# Single and combined replacements in a minibinder against an antitoxin Xre-like protein

The target is an antitoxin Xre-like helix-turn-helix domain-containing protein from Alphaproteobacteria.

Target sequence: MQFATIHPITARPDLPVITDEEAAVLARTTVNLFRAWGLADSEARVLLGGMAQRTWARWKAGDIGRIDRDLRARMAILMGIQKALR

Starting binder sequence: DYKLVLKMLKIFKKLMKRVRKDIKKDPTLRTYKIGYGIYLFMEYLLEIIAKELKKKAKKNPEARRLYREAKRQLKVVKRGIKKVEKKIEKLEKQ

Predicted complex (target, then binder):
């Protein structure tokens, strides 16, 4: 996340590690939701904290890297929303 | 970076208009649920944005201006969430 968080950062307690399979589900859900919402790729990248174009392209192709805590929180909200929409 | 925050707020404004347009065009349970999801996501991000901007608003006029806009949008989104929740509940009882 790039909300200009510039102050001293003490390492927070580790969040539960998500598996590669869980990460892929979160990323696919995000891609699908943003597409359904009519967001352009540039807009989707902004909402994900300024994600690089190459990283977003990898997500659309299913190639998911490590996900930091803030991005995990955003995607967990999206997963909860998707479940509520069922 | 205030440029990123400004871009996010512009996208949120666009999404709020889309939610209203889609519901007006097709007021079904599916459309309300989609709008609900958009509002919940915006609420989550707007809470974070407003909290971070509040820390800087006293000493930075741009942060103060963006903080006021974020709070305005958050108020609209929270009212929209309550309205959409009531509609979804009513439609699911039919």
């Amino acid at each position: 996340m790039q909300f200009a968080t510039i102050h001293p950062i003490t390492a927070r307690p580790d969040l539960p590690v998500i598996t590669d399979e869980e990460a892929a589900v979160l990323a696919r859900t995000t891609v699908n939701l943003f597409r359904a919402w009519g967001l352009a790729d540039s807009e989707a990248r902004v909402l994900l904290g300024g994600m690089a174009q190459r990283t977003w392209a990898r997500w659309k192709a299913g190639d998911i890297g490590r996900i930091d805590r803030d991005l995990r929180a955003r995607m967990a909200i999206l997963m909860g929303i998707q479940k509520a929409l069922r | 970076d205030y440029k990123l925050v400004l871009k996010m707020l512009k996208i949120f404004k666009k999404l709020m208009k889309r939610v209203r347009k889609d519901i007006k065009k097709d007021p079904t349970l599916r459309t309300y649920k989609i709008g609900y999801g958009i509002y919940l996501f915006m609420e989550y991000l707007l809470e974070i944005i407003a909290k971070e901007l509040k820390k800087k608003a006293k000493k930075n006029p741009e942060a103060r201006r963006l903080y006021r806009e974020a709070k305005r949008q958050l108020k609209v989104v929270k009212r929209g969430i309550k309205k959409v929740e009531k509609k979804i509940e009513k439609l699911e009882k039919q």

All structures and binding outcomes here are computed predictions, not measurements.

## 1. I11L and G37A

In this model, I11L with G37A appears to leave the binder worse at binding the target, and the starting sequence remains the working design. On binder helix 1, I11 rests against target E43, V46 and L47, while G37 on helix 2 grazes target W37 and I81. The variant cannot be placed reliably, so the effect of either conservative change is unclear.

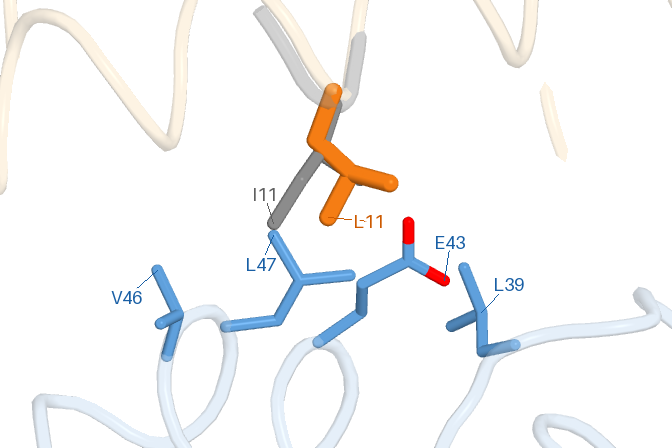
I11L overlaid on the earlier pose near target L39, E43, V46 and L47, with the old side chain gray, the new one orange and target residues blue. The close-ups each come from a single predicted structure, whose polar contacts are dashed; the text goes by what most predictions agree on, which may be fewer bonds.

## 2. E52Y

The binder with E52Y should bind the target more avidly than the working design, and takes its place. On helix 2, E52 has no lasting partner, whereas tyrosine lies against target Q2. The binder repositions and its F41 gains target I81, so the benefit may come from both the new ring and the altered fit.

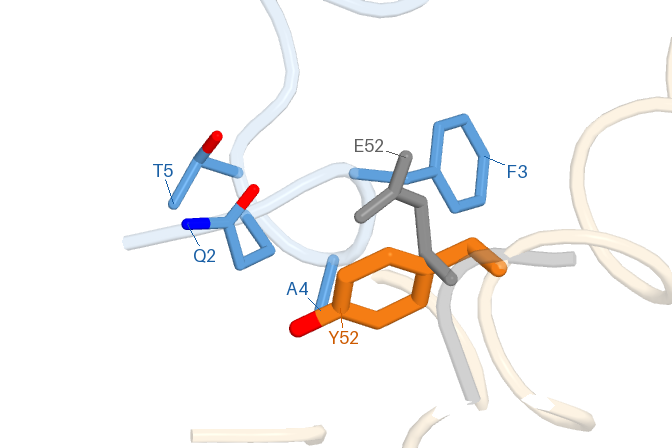
E52Y with target Q2, F3, A4 and T5.

## 3. K14L and Y36R

As for K14L with Y36R, the binder is predicted to bind far worse, and both are discarded. Leucine cannot preserve the salt bridge from binder K14 to target E43, a plausible cost. Binder Y36 has no stable contact to lose, but arginine may also contribute, since no dependable complex emerges.

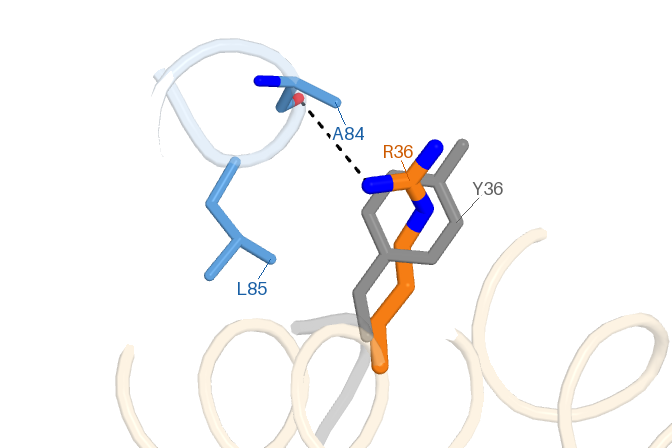
Y36R with target A84 and L85.

## 4. Y36L and F41Y

Y36L with F41Y may render the binder less potent than the working design, which is retained. Binder position 36 stays unengaged. Binder F41 sits among target F34, W37, L47, L78 and I81; tyrosine keeps most of these but exchanges packing against L47 for a hydrogen bond to its backbone. Binder K33 also bonds to the target L85 backbone. A hydroxyl may suit this nonpolar pocket poorly, although its effect is not isolated.

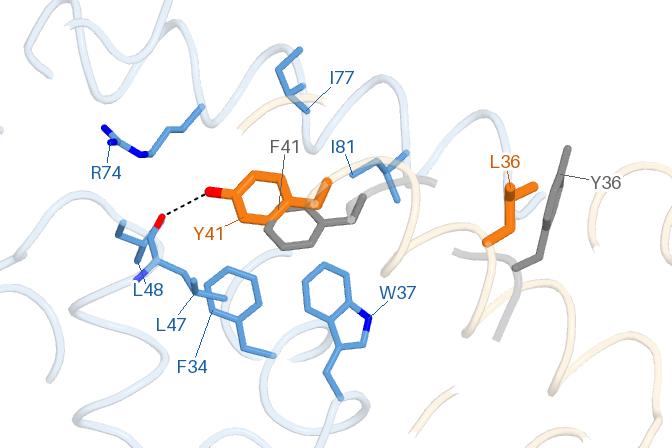
F41Y and Y36L with target residues including F34, W37, L47 and I81.

## 5. M8I and Y36N

Modelled together, M8I and Y36N appear to weaken binding, and neither is kept. Binder M8 lies against target V46 and L47, where a branched isoleucine might fit differently, while Y36 has no regular partner. The variant's placement is too uncertain to separate the two effects.

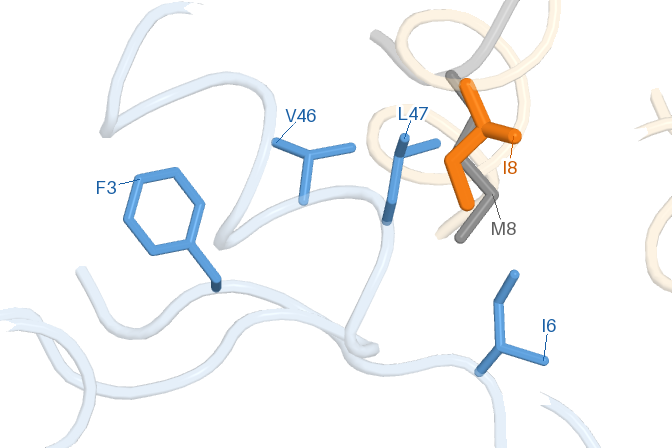
M8I with target F3, I6, V46 and L47.

## 6. Y36N

With Y36N alone, the binder should bind less avidly than the working design, which stands. Again no reliable complex forms, so M8I is not needed to account for the previous result. The contacts offer no explanation, but asparagine favors helices poorly and may unsettle helix 2.

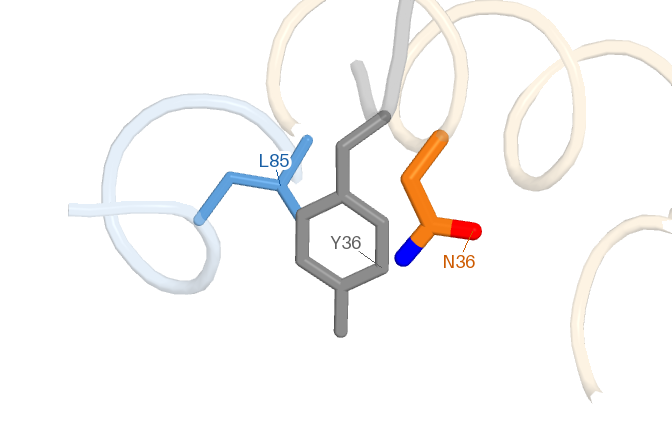
Y36N with target L85.

## 7. L4R, V5A and F41Y

With L4R, V5A and F41Y, the binder ends up binding far worse in the prediction, and all are dropped. In the working design, L4 meets target V46 and G49, V5 meets target F3, and F41 fills the nonpolar pocket. The variant has no well-defined placement. Adding charge, shortening a side chain and introducing a hydroxyl could each disturb this packing.

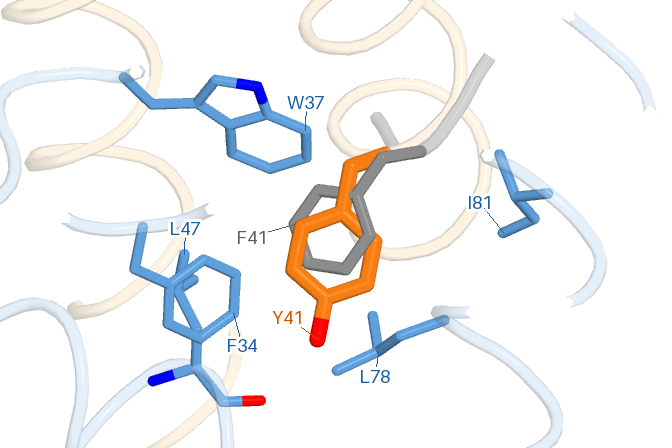
F41Y overlaid on the earlier pose among target F34, W37, L47, L78 and I81.

## 8. I34K and K51A

I34K with K51A may make the binder more potent, and both enter the working design. On helix 2, I34 has no persistent contact, but in a shifted pose lysine lies along target W37 and hydrogen-bonds to the target A36 backbone. Its long aliphatic stem and terminal amine suit that pairing. Binder position 51 remains unengaged, making I34K the likelier contributor.

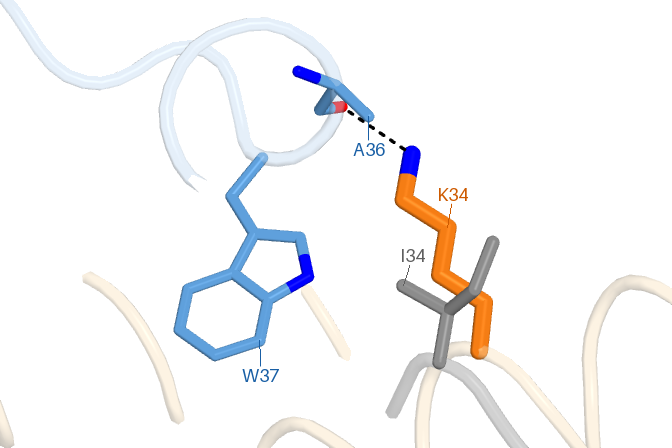
I34K with target A36 and W37.

## 9. M8E and Y36L

In the model, M8E with Y36L appears to improve binding, and both are carried forward. At binder position 8, glutamate keeps target V46 and trades L47 for F3. Binder Y36 only brushes target R86, whereas leucine makes a nonpolar contact with target L85. The binder moves, and its R18 bonds to the target G38 backbone. Y36L also occurs in the weaker variant 4, so its value may depend on its companions.

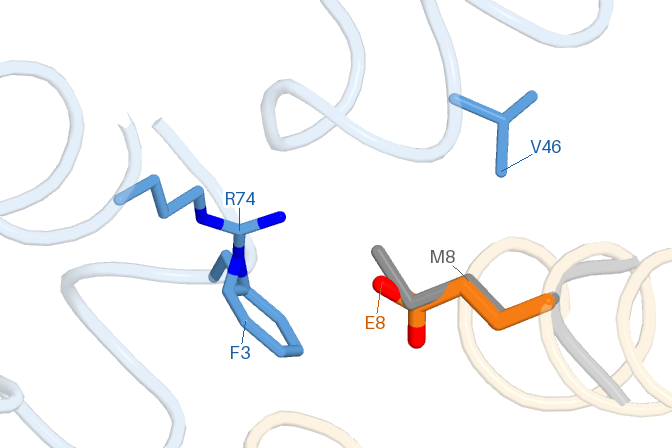
M8E with target F3, V46 and R74, the old binder overlaid on the new pose.

## 10. I48M, K71L and G80L

The binder with I48M, K71L and G80L should bind more avidly, and becomes the working design. Binder I48 contacts target H7 and I9, while methionine merely skims target D70 and R74. Positions 71 and 80, on binder helix 3, stay off the interface. The contacts do not explain the gain, though replacing glycine with leucine could stabilize that helix.

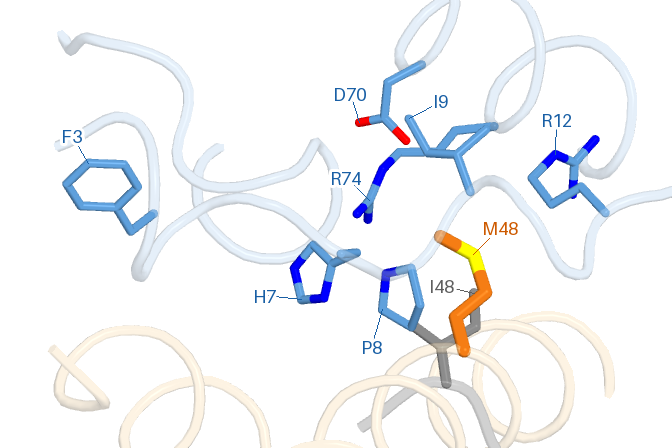
I48M with target residues including H7, I9, D70 and R74.

## 11. E8F and I11M

As for E8F with I11M, predicted binding ends up far worse, and the working design is unchanged. Binder E8 and I11 both lean on target V46, and I11 also meets target E43. No credible arrangement is found for the variant. A bulky ring and a longer neighbor may crowd this face of helix 1.

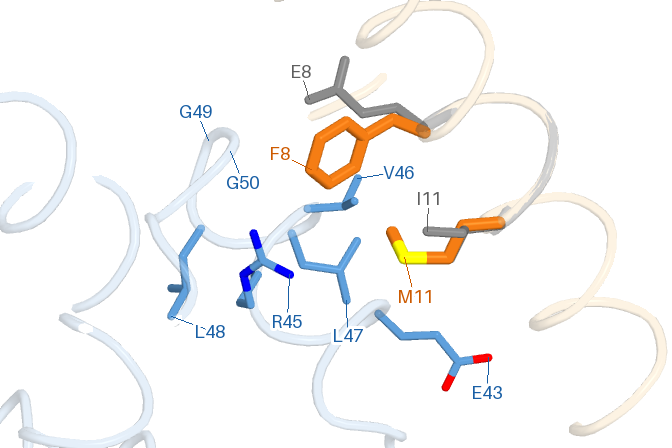
I11M and E8F overlaid on the earlier pose near target residues including E43, V46 and L47.

## 12. I11V and G37A

I11V with G37A may render the binder more potent than the working design, and both are adopted. Binder V11 keeps target E43 and V46 and adds L47, which binder L15 now reaches too, although F41 loses target F34. Binder A37, like glycine, only lightly touches target W37, I81 and L85, and now also Q82. Valine may let helix 1 settle closer, while alanine may stiffen helix 2.

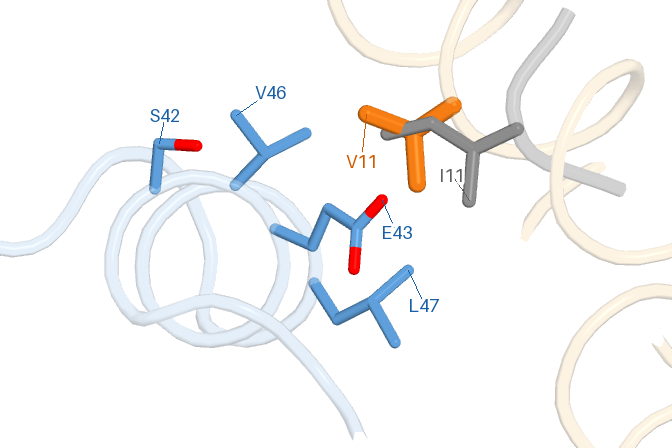
I11V with target S42, E43, V46 and L47.

## 13. F41D, Y44V and E92N

In this model, F41D, Y44V and E92N appear to leave the binder far worse at binding, and none is kept. Binder F41 contacts target W37, L47, R74, L78 and I81, and Y44 covers target I77; E92 on helix 3 is unengaged. The variant docks with no certainty. Removing both rings and putting a charge in a largely hydrophobic pocket is the probable cause.

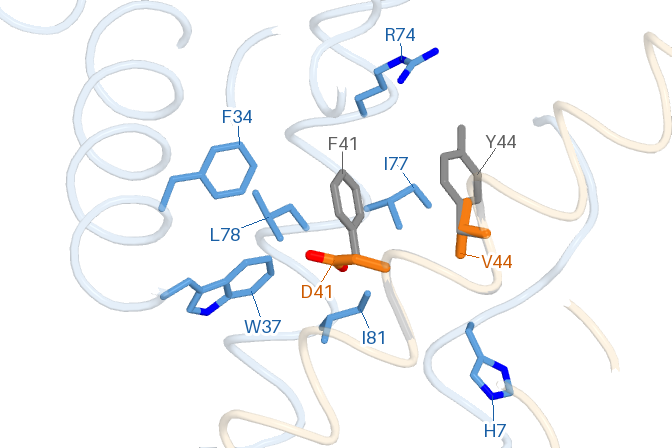
F41D and Y44V overlaid on the earlier pose near target residues including W37, I77, L78 and I81.

## 14. L4N and K33M

The binder with L4N and K33M should bind less avidly than the working design, so both are set aside. Binder L4 rests on target G49 and G50, but asparagine finds no stable partner. Binder M33 touches target L85 but lacks lysine's hydrogen bond to its backbone. In the shifted complex binder L40 also reaches L85, apparently without offsetting these losses.

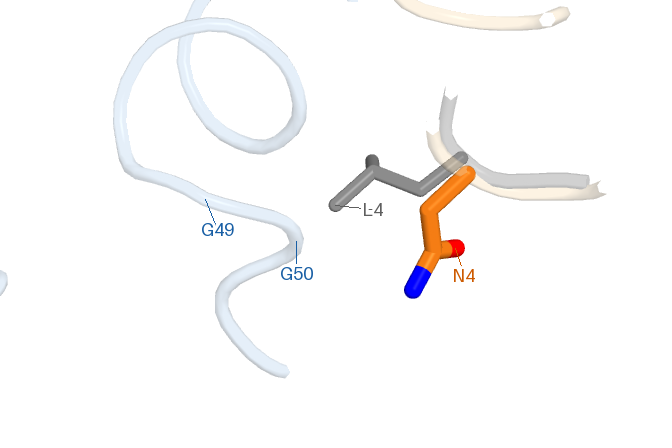
L4N with target G49 and G50.

## 15. L4Q, V11L and Y52D

With L4Q, V11L and Y52D, the binder ends up with better predicted binding, and all join the working design. Binder Q4 keeps target G49 and hydrogen-bonds to the target V46 backbone, a reach the shorter asparagine may lack. Binder L11 preserves valine's partners, and Y52 has no remaining contact to lose. Binder A37 settles against target W37, while L15 loses target L39 and R18 its bond to target G38. Leucine 11 and alanine 37, unfavorable together in variant 1, now coexist, suggesting that context matters.

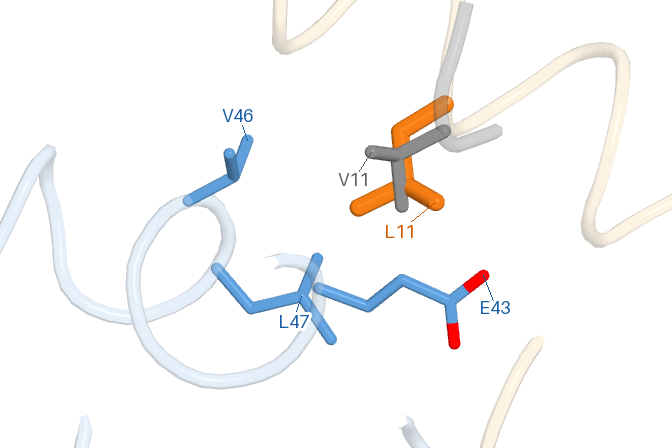
V11L with target E43, V46 and L47.

## 16. K7F and A37L

K7F with A37L may render the binder far less potent, and the working design is retained. Binder F7 loses lysine's contact with target V46. Binder L37 extends beyond target W37 to L33, L78, I81, Q82 and L85, and K34 bonds to the target A36 backbone. However, binder Q4, L15 and L36 lose target G49, L47 and F3, respectively. The larger leucine may wedge the partners apart despite its added contacts.

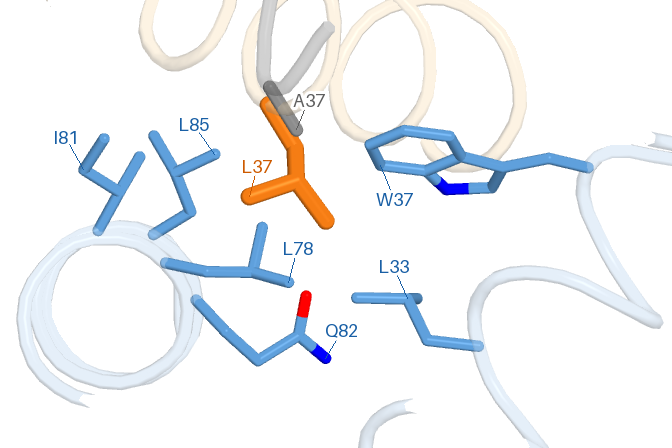
A37L with target L33, W37, L78, I81, Q82 and L85.

## 17. F12W, Y44E and L45Y

Modelled together, F12W, Y44E and L45Y appear to leave binding far worse, and none is carried forward. Binder W12 still meets target L47, but E44 keeps only target I77, losing R74, and Y45 scarcely reaches the R74 that leucine lay against. As the binder shifts, its E8 loses a salt bridge to R74, and K7 and L36 release target V46 and F3. Gains from binder L15 to target L39 and K34 to target A36 seem insufficient compensation.

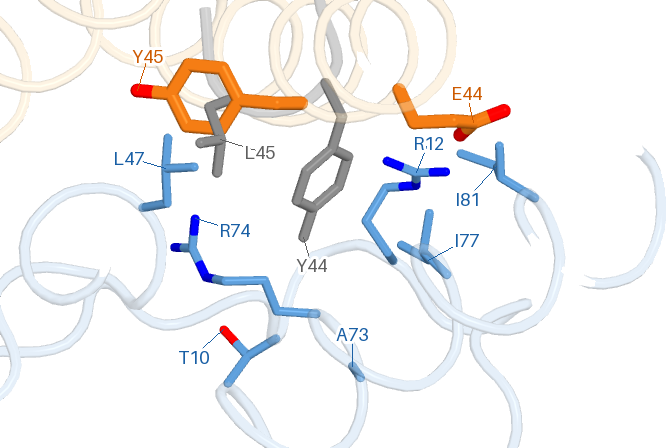
Y44E and L45Y with target residues including A73, R74, I77 and I81.

## Final design and target preferences

The best design is variant 15, predicted to bind far better than the starting binder, with a confidently modelled interface.

Final binder sequence: DYKQVLKELKLFKKLMKRVRKDIKKDPTLRTYKKGLAIYLFMEYLLEMIAADLKKKAKKNPEARRLYREALRQLKVVKRLIKKVEKKIEKLEKQ

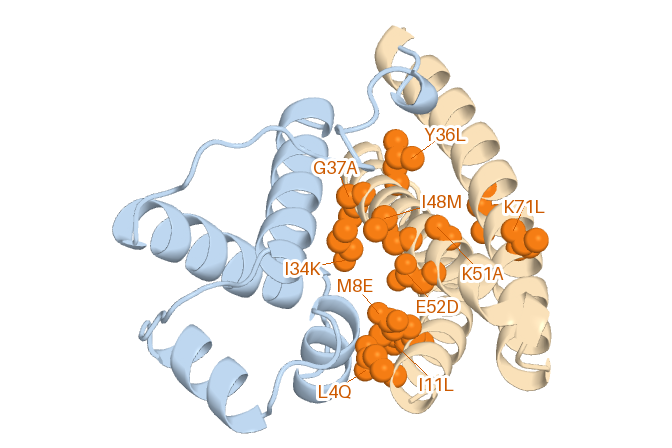
The final complex, with the target pale blue, the binder pale orange and side chains that differ from the start as orange spheres.

The predictions favor a hydrophobic center built on binder F41, against target W37, L47, R74 and L78, flanked by L40 on target I81, Y44 on I77 and R74, and L45 on R74. Target W37 is also covered by binder K34, I38 and a small residue, alanine, at 37. On helix 1, an aliphatic residue at 11, with F12, L15 and the stem of K7, covers target V46 and L47. Binder L36, E85 and I88 gather around target F3.

At the edges, the models favor matched polar groups: binder K14 and R18 pair with target E43, binder E8 with target R74, and binder E43 with target H7. Binder Q4 bonds to the target V46 backbone, and E85 to that of target F3 and A4.

The predictions disfavor asparagine at binder position 36. With less certainty, because these replacements come in combination, they also disfavor polar groups at 41, loss of the ring at 44 or the charge at 14, arginine or asparagine at 4, and added bulk at 7, 8 or 37.